# Editing an antibody Fv against an ArnR1-like winged helix-turn-helix protein

The target is an ArnR1-like winged helix-turn-helix domain-containing protein from Candidatus Marsarchaeota group 2.

Target sequence: MSVKKKRTKLDLYATILEVVRRFDGGARVTKISYGVGMPVDRLRVFLKELEQFGFLVRTTGESRETLYRVTSRGQRYLKTYWQLVGLLEPIDIHD

Starting Fv, with its heavy (H:) and light (L:) chains each numbered sequentially: VH: QVQLVQSGGGLVQPGGSLRVSCAASGFTFSDYNMDWVRQAPGKGFEWVGRSKSKANNYTTEYAASVRGRFTISRHTSEDLLYLELNTVKTEDTAVYFCARDPDGADTPSDYWGGLDIWGQGTMVTVSS VL: DIQMTQSPSSVSASVGDRVIITCRASQGIHDFLAWYQQKPGRAPRLLIYDASRLKSGVPSRFSGRGSGTEFTLTINSLQPEDFATYYCQQNLNTPYTFGGGTKVEIK

Folding the sequences together gives this model.
């Protein structure tokens, strides 16, 4: 998917969840900000929404830092998102 | 500690039936999807189907090659997974594995990709 | 159905060699790909999930890469216990489908 028309909230949720799930044991907000390319203040709005949907939870790391982790509902969102992306790909009309 | 132990299997004639069982221990059975995968002698793997977790009401899915002939079910109080093979064909000859599928698991987890725990396998031979 | 094509079908290698195994999906699967190791007469063992994430307890000489349709499993310094058959599997869409396998043999 190299062509962009408009980035929806659904695309941003998927991007945030993908960045978070790459971090074993959870991700700090600054790591998520860097990985998504979004300022922390704006990112916190989306993190709150993702928590409300049950896609993310917060945990406390070994150094008492706040970490975000993807839930099973969040993983289900990612799978569904990529299944939908696959359906939107152009099909080969012949053979 | 976490393990899947299989039983059943053996020789069956074409058109016949048999049952393969899979006993789970060391984890909360109801939280996980449970899959059946088969391997024909000297061949690769074919996914057979699955029983989804309790959160998805234990609903089942099947590969097209077995749909209508095989039944996957659970005995939930005994942590048992079943595969009933009916109207068997010679191409059903394979080692049948049960496997734990953390996709859709109703627990906190670091991963949901892949089949992370496998049973030892049960040979089913369909021959006249 | 998503078909998985795996190459090579076999490789002869010596202890210490670097082995690269390739897996191709017939359509985009993003990173929903797992790698398994199977020794004769045994059940498979999950090595890598989500294309590149190493399962706990798997040695760091194993690594996975790829996204979309092209994936690789690399064994950076082959050990005696690594002689086995390796399979990829997509888990984006049911039916989950496997590659044909790559047998890694002693040279």
């Amino acid at each position: 998917m190299s062509v962009k028309k408009k980035r929806t909230k659904l695309d941003l949720y998927a991007t945030i969840l993908e960045v978070v799930r790459r971090f074993d044991g959870g991700a700090r907000v600054t790591k998520i900000s860097y990985g998504v390319g979004m300022p922390v203040d704006r990112l916190r709005v989306f993190l709150k929404e993702l928590e409300q949907f049950g896609f993310l939870v917060r945990t406390t790391g070994e150094s008492r830092e706040t970490l975000y982790r993807v839930t099973s509902r969040g993983q289900r969102y990612l799978k569904t998102y990529w299944q939908l992306v696959g359906l939107l790909e152009p099909i080969d009309i012949h053979d | 500690q976490v393990q899947l132990v299989q039983s059943g299997g053996g020789l069956v004639q074409p058109g016949g039936s048999l049952r393969v069982s899979c006993a789970a221990s060391g984890f909360t059975f109801s939280d996980y999807n449970m899959d059946w995968v088969r391997q024909a002698p000297g061949k690769g793997f074919e996914w057979v189907g699955r029983s989804k977790s309790k959160a998805n009401n234990y609903t089942t899915e099947y590969a097209a090659s077995v749909r209508g002939r095989f039944t996957i079910s659970r005995h939930t109080s005994e942590d048992l997974l079943y595969l009933e093979l009916n109207t068997v064909k010679t191409e059903d000859t394979a080692v049948y594995f049960c496997a734990r599928d953390p996709d859709g698991a109703d627990t906190p987890s670091d991963y949901w990709g892949g089949l992370d725990i496998w049973g030892q396998g049960t040979m089913v031979t369909v021959s006249s | 159905d998503i078909q998985m094509t795996q190459s090579p079908s076999s490789v002869s290698a010596s202890v210490g060699d670097r082995v690269i195994i390739t897996c191709r999906a017939s359509q985009g699967i993003h990173d929903f790909l797992a790698w398994y190791q199977q020794k004769p007469g045994r059940a498979p063992r999950l090595l890598i999930y989500d294309a590149s994430r190493l399962k706990s307890g798997v040695p760091s000489r194993f690594s996975g890469r790829g996204s979309g349709t092209e994936f690789t499993l690399t064994i950076n310094s082959l050990q005696p216990e690594d002689f086995a058959t390796y399979y990829c599997q997509q888990n984006l869409n049911t039916p989950y489908t496997f590659g044909g396998g790559t047998k890694v043999e002693i040279k």

Nothing here is measured in a lab: every structure and every effect is a computed prediction.

## H:S109Q + L:H30F + L:D31E + L:N93D

Q: What do these edits to CDR-H3, CDR-L1 and CDR-L3 achieve?

A: Predicted binding holds level, so the starting design remains the incumbent. L:Phe30 packs against the target's Glu18 and Trp82, but lacks the histidine's hydrogen bond to Glu18. L:Glu31 extends its salt bridging from target Arg21 to Arg22 as well, while L:Asp93 trades a hydrogen bond to target Gln83 for packing. Gains and losses may cancel.

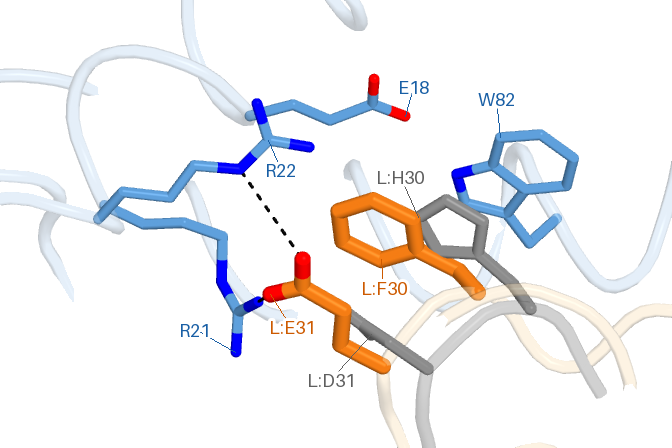
L:H30F and L:D31E near target Glu18, Arg21, Arg22 and Trp82, with old side chains gray, new ones orange and target residues blue. Here and below, any dashes link polar atoms that lie close in one sampled model; a bond that most other predictions lack is treated as absent in the text.

## H:N56A + H:W112Y + L:D50S + L:L92S

Q: How do four smaller side chains fare?

A: They are predicted to impair binding and are dropped. H:Tyr112 loses the tryptophan's packing along target Val70, Thr71, Ser72 and Gln75. L:Ser50 offers Arg21 a hydrogen bond in place of a salt bridge, and L:Ser92 gives up the leucine's packing on Lys79, Trp82 and Gln83. Any of these losses could contribute.

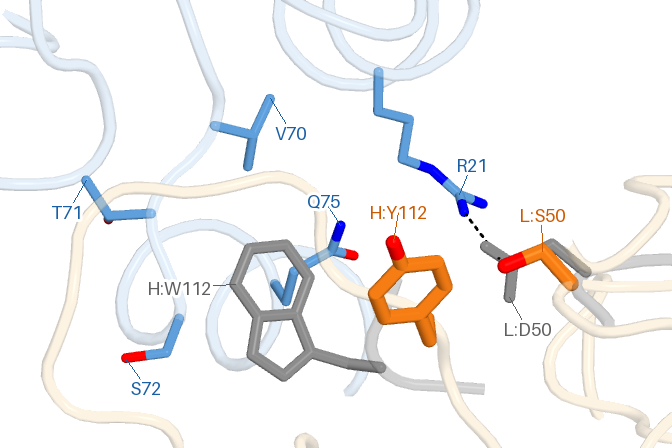
H:W112Y and L:D50S with target Arg21, Val70, Thr71, Ser72 and Gln75.

## L:L92H + L:N93K

Q: What follows from changing two neighbors in CDR-L3?

A: The pair is predicted to diminish binding sharply, and the incumbent stays. No reliable complex emerges, so the new contacts are unknown. The original residues engage target Lys79, Trp82 and Gln83, and an added lysine may be unwelcome near that positive charge.

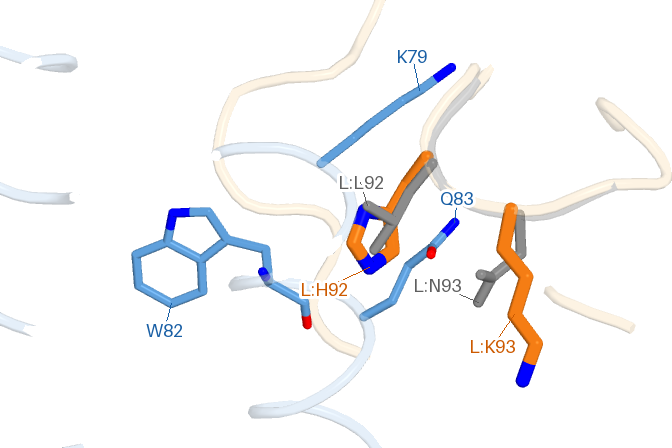
L:L92H and L:N93K overlaid on the earlier pose, beside target Lys79, Trp82 and Gln83.

## H:D110G + L:D31P + L:D50N + L:N93D

Q: What if three aspartates go and another appears in CDR-L3?

A: This candidate is predicted to impair binding severely and is discarded. Its placement is too uncertain to read. The departing aspartates supply one salt bridge to target Arg69 and both bridges to Arg21, and glycine and proline may also disturb the loops.

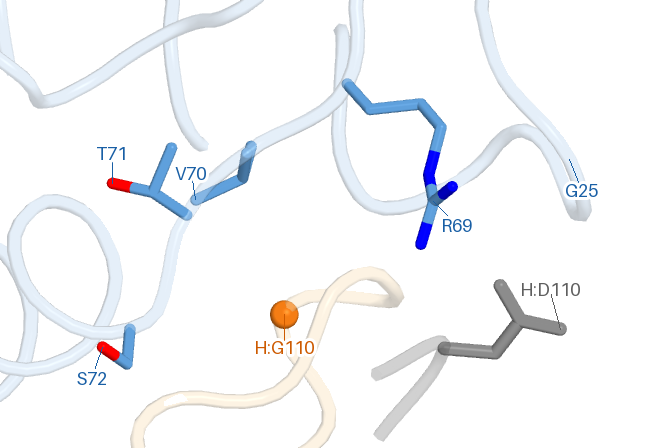
H:D110G overlaid on the earlier pose, near target Arg69, Val70, Thr71 and Ser72.

## H:G104F

Q: What does a ring in place of this CDR-H3 glycine do?

A: It leaves predicted binding about the same and is not kept. The glycine has no lasting contact, whereas H:Phe104 lies against target Arg76. There is room for a ring, but this contact alone brings no clear benefit.

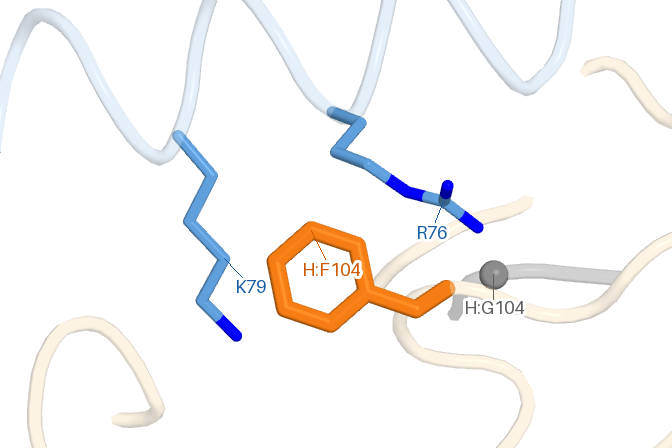
H:G104F beside target Arg76 and Lys79.

## H:D103E + H:D110A

Q: What happens when one CDR-H3 acid lengthens and another becomes alanine?

A: The pair is predicted to improve binding and becomes the incumbent. H:Glu103 preserves the packing and salt bridge with target Lys79. H:Ala110 gives up the bridge to Arg69 and nestles against Val70 and Gln75. The Fv shifts, and H:Asp106 takes over Arg69, which probably makes the old charge dispensable. Neither edit can be credited separately.

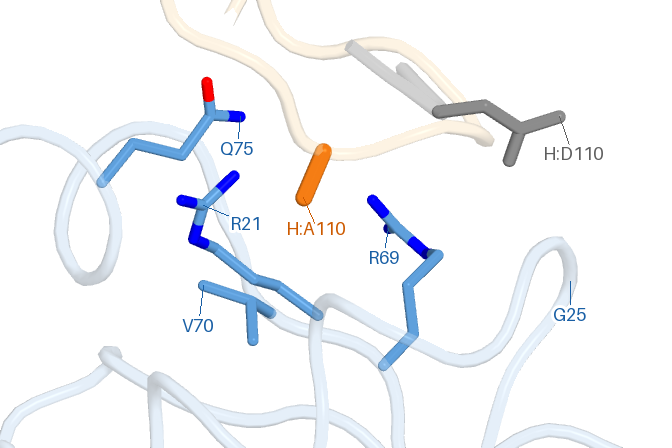
H:D110A with target Arg69, Val70 and Gln75.

## H:A105Y + L:H30G

Q: How does adding a ring to CDR-H3 while removing one from CDR-L1 turn out?

A: Predicted binding hardly moves, and the incumbent stands. H:Tyr105 finds no steady partner, and L:Gly30 loses the histidine's hydrogen bonds and packing with target Glu18 and Trp82. New packing by L:Phe32 on Gln75 and Leu78 may compensate.

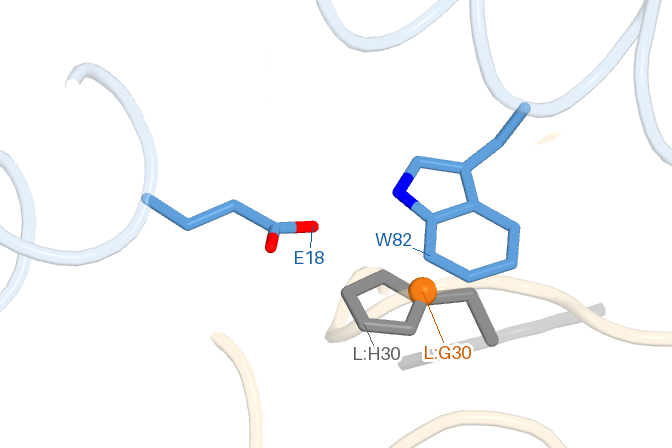
L:H30G beside target Glu18 and Trp82.

## H:G104R + L:H30Y

Q: What comes of arginine in CDR-H3 with tyrosine in CDR-L1?

A: Together they are predicted to diminish binding greatly, so neither is kept. The model yields no trustworthy arrangement. H:Arg104 could be repelled by target Arg76 and Lys79, and L:Tyr30 may fit poorly by Glu18 and Trp82, but both explanations are guesses.

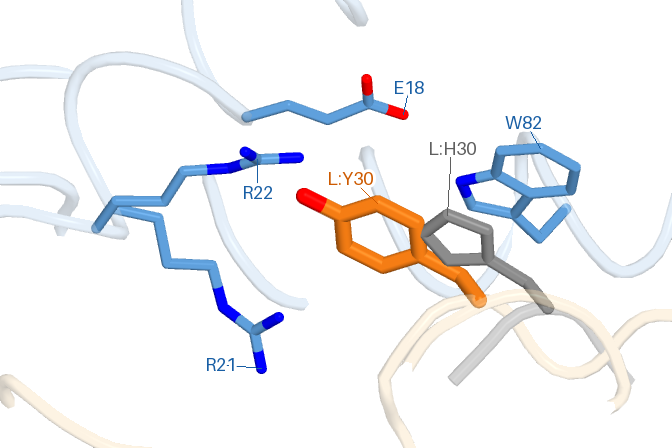
L:H30Y with target Glu18, Arg21, Arg22 and Trp82.

## H:N56D

Q: What is the effect of turning this CDR-H2 amide into an acid?

A: The edit is predicted to boost binding and joins the incumbent. The asparagine only grazes target Arg76, while the similarly sized aspartate forms a salt bridge with it. That bridge is the likely cause, although H:Arg50 also ceases to sit close to the like-charged Lys79.

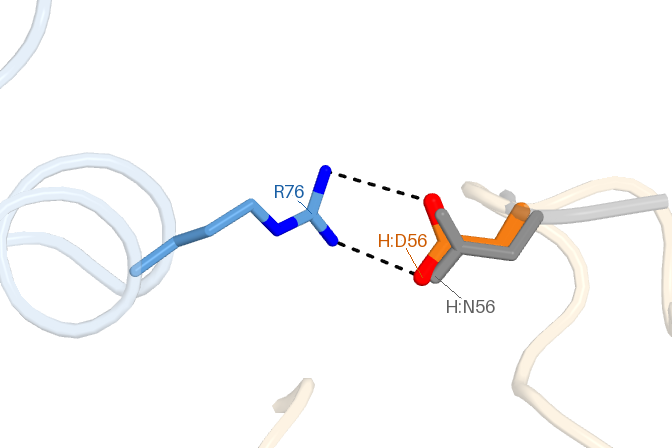
H:N56D beside target Arg76.

## H:G104H

Q: How does histidine do in place of the CDR-H3 glycine?

A: Binding is predicted to stay much the same, and glycine remains. H:His104 packs on target Arg76 and Lys79, but H:Asp106 loses its Arg69 bridge and its hold on Ser72. One contact patch seems to be traded for another.

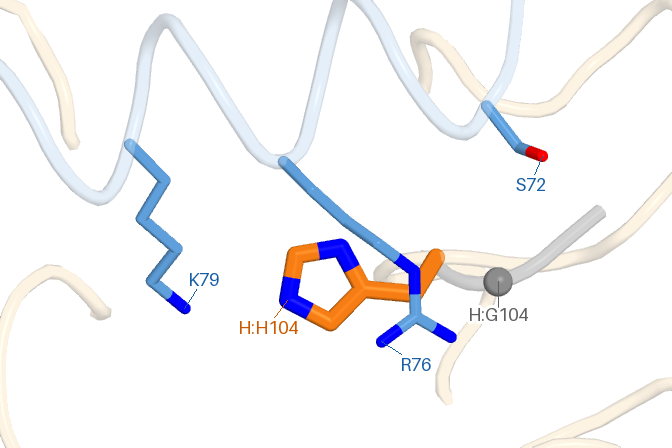
H:G104H with target Ser72, Arg76 and Lys79.

## H:D56E + H:D106H + H:S109M + L:H30Y

Q: What do these edits across three loops add up to?

A: They are predicted to impair binding heavily and are set aside. H:Glu56 keeps its charge yet loses the bridge to target Arg76, suggesting that length matters. H:His106 loses the Arg69 bridge, though H:Met109 now packs on that arginine. L:Tyr30 touches Glu18 and Trp82 without the histidine's hydrogen bond. The blame cannot be divided.

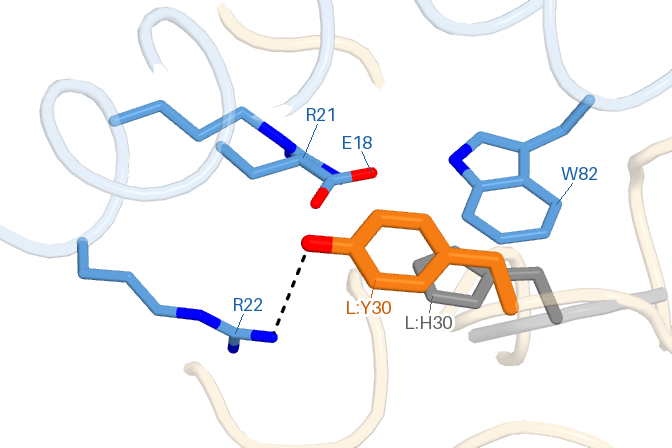
L:H30Y near target Glu18, Arg21, Arg22 and Trp82.

## H:T107F

Q: What does phenylalanine do at this CDR-H3 position?

A: It makes little difference to predicted binding, so the incumbent stays. The threonine has no steady contact and the ring merely brushes target Arg69, apparently too lightly to matter.

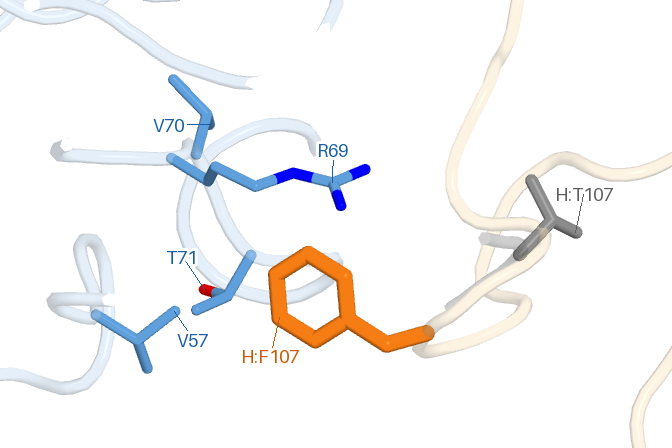
H:T107F near target Val57, Arg69, Val70 and Thr71, with the old binder overlaid on the new pose.

## H:G104F + H:A105V + H:Y111W + L:D31T

Q: How do three bulkier CDR-H3 residues fare alongside a CDR-L1 threonine?

A: The set is predicted to improve binding, and all four edits enter the incumbent. H:Phe104 packs across target Gln75, Arg76 and Lys79, while H:Val105 and H:Trp111 make little or no contact. L:Thr31 swaps a salt bridge to Arg21 for a hydrogen bond and removes a negative charge near Glu18. H:Trp112 also gains packing on Arg21. H:G104F alone was neutral in the starting design, so any benefit from it seems to depend on context.

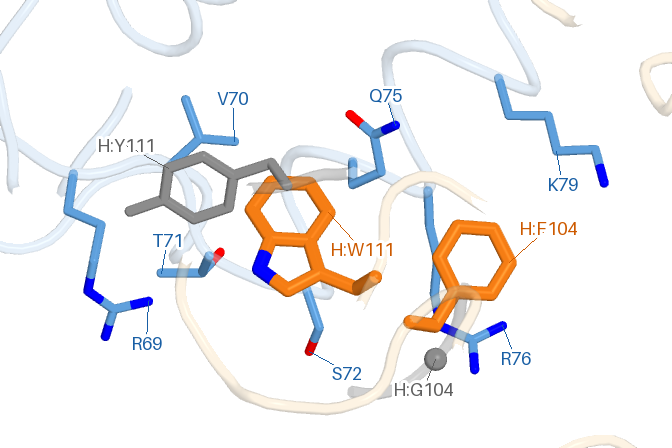
H:G104F and H:Y111W with target Arg69, Ser72, Gln75, Arg76 and Lys79.

## H:E103D + L:Q27T + L:G28H + L:N91Q

Q: What if H:Glu103 reverts while CDR-L1 and CDR-L3 change?

A: The candidate is predicted to diminish binding and is dropped. H:Asp103 still bridges to target Lys79 but no longer packs against it. L:His28 adds packing on Trp82, L:Thr27 stays peripheral, and L:Gln91 retains the backbone hydrogen bond to Lys79. The lost packing may matter, but the contacts do not settle it.

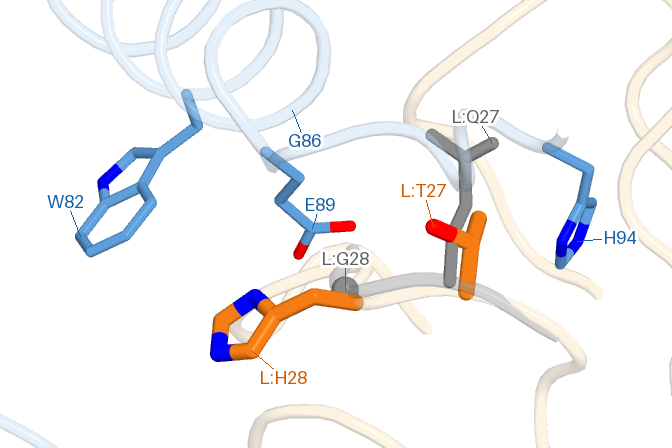
L:G28H and L:Q27T near target Trp82, Gly86, Glu89 and His94.

## H:A55D

Q: What does another acid in CDR-H2 bring?

A: Predicted binding is essentially unchanged, and the edit is left out. Like the alanine, H:Asp55 only skims target Arg76, while elsewhere H:Asp106 loses its Arg69 bridge. Merely being near an arginine appears insufficient.

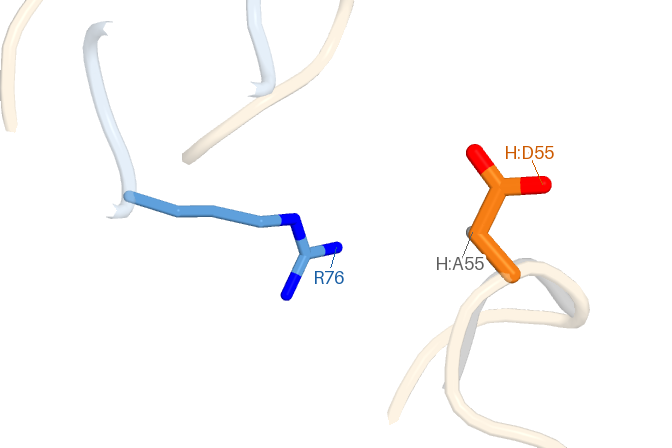
H:A55D beside target Arg76.

## L:D50Q + L:L92Y

Q: How does glutamine in CDR-L2 combine with tyrosine in CDR-L3?

A: The combination is predicted to impair binding drastically, and the incumbent holds. L:Gln50 reduces the salt bridge with target Arg21 to a hydrogen bond. L:Tyr92 keeps the leucine's packing and adds hydrogen bonds to the backbone of Trp82 and Gln83, but L:His30 loses its bonds to Glu18 and Trp82. Those losses may outweigh the additions.

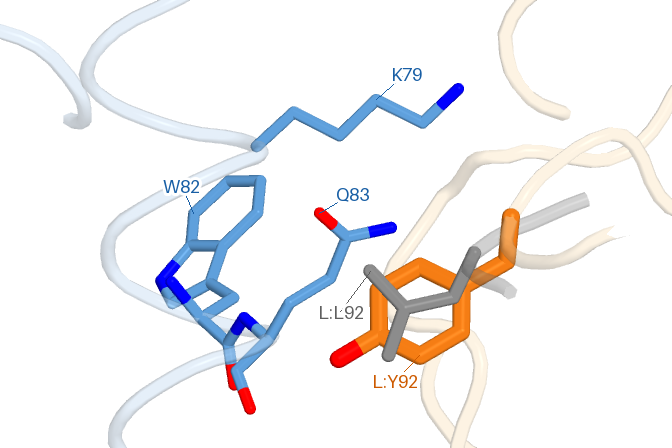
L:L92Y with target Lys79, Trp82 and Gln83.

## L:T31I

Q: What happens when this CDR-L1 threonine becomes isoleucine?

A: This single edit is predicted to diminish binding, so threonine stays. Isoleucine has no hydroxyl to hydrogen-bond with target Arg21 and scarcely reaches it. H:Trp112 also loses packing on Gln75. Since aspartate, glutamate and threonine all engage Arg21, the position appears to prefer a polar partner.

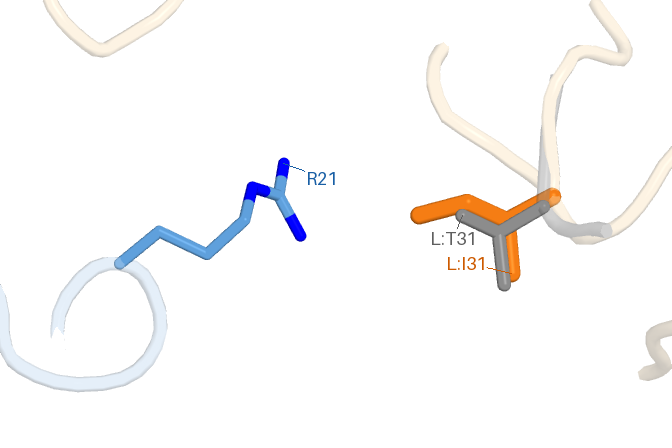
L:T31I beside target Arg21.

## H:W112L + L:L92N

Q: What results from leucine in CDR-H3 and asparagine in CDR-L3?

A: They are predicted to impair binding and are not adopted. H:Leu112 still packs on target Arg21 and Gln75, but L:Asn92 loses the packing on Trp82 and Gln83. Nearby, L:Asn93 and L:Tyr96 lose their hydrogen bonds to Gln83 and Lys79, suggesting a loosened CDR-L3.

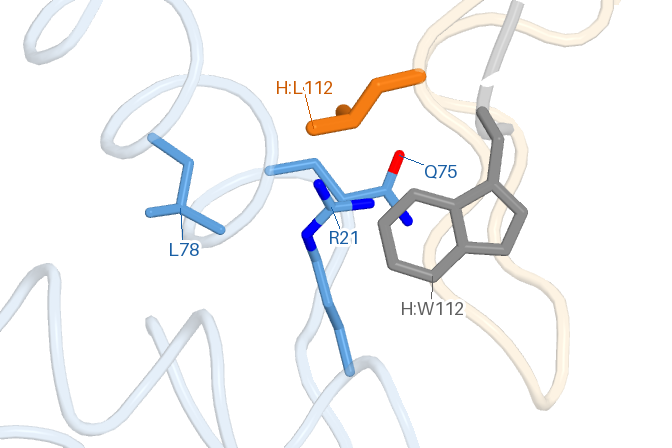
H:W112L with target Arg21, Gln75 and Leu78.

## The final design

The best design carries H:N56D + H:D103E + H:G104F + H:A105V + H:D110A + H:Y111W + L:D31T. It is predicted to bind far better than the start, with a confidently modelled interface.

Final sequence: VH: QVQLVQSGGGLVQPGGSLRVSCAASGFTFSDYNMDWVRQAPGKGFEWVGRSKSKADNYTTEYAASVRGRFTISRHTSEDLLYLELNTVKTEDTAVYFCARDPEFVDTPSAWWGGLDIWGQGTMVTVSS VL: DIQMTQSPSSVSASVGDRVIITCRASQGIHTFLAWYQQKPGRAPRLLIYDASRLKSGVPSRFSGRGSGTEFTLTINSLQPEDFATYYCQQNLNTPYTFGGGTKVEIK

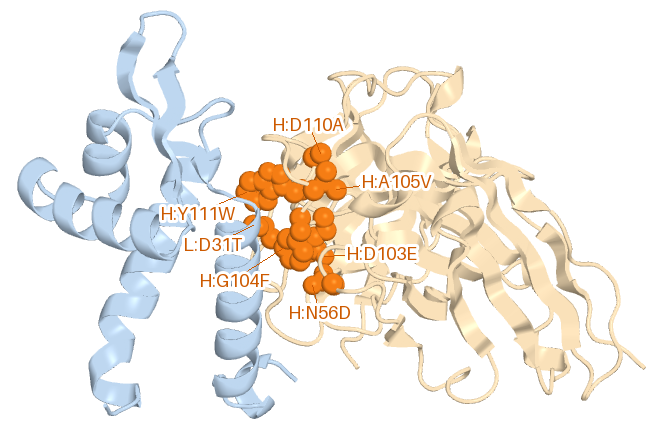
The whole final complex, with the target pale blue, the binder pale orange and side chains that differ from the start as orange spheres.

## What this target wants

The predictions favor acids placed to reach the target's positive charges: H:Asp56 for Arg76, H:Glu103 for Lys79, H:Asp106 for Arg69 and L:Asp50 for Arg21. The gain from H:Asp56 is the only one isolated by a single edit. Arg21 also suits a polar neighbor such as L:Thr31, and L:Arg53 pairs with target Asp24.

Around these charges, the models favor broad hydrophobic packing: H:Phe104 over Gln75, Arg76 and Lys79, H:Trp112 on Arg21 and Gln75, and L:Phe32 and L:Leu92 around Trp82. L:Asn91, L:Asn93 and L:Tyr96 add hydrogen bonds to Lys79 and Gln83.

The predictions argue against isoleucine at L:31. They also discourage replacing L:Asp50, L:Leu92 or H:Trp112, adding positive charge near Lys79, or putting tyrosine at L:30, though those changes appear only alongside other edits. Extra bulk or charge that only brushes the target offers no predicted gain by itself.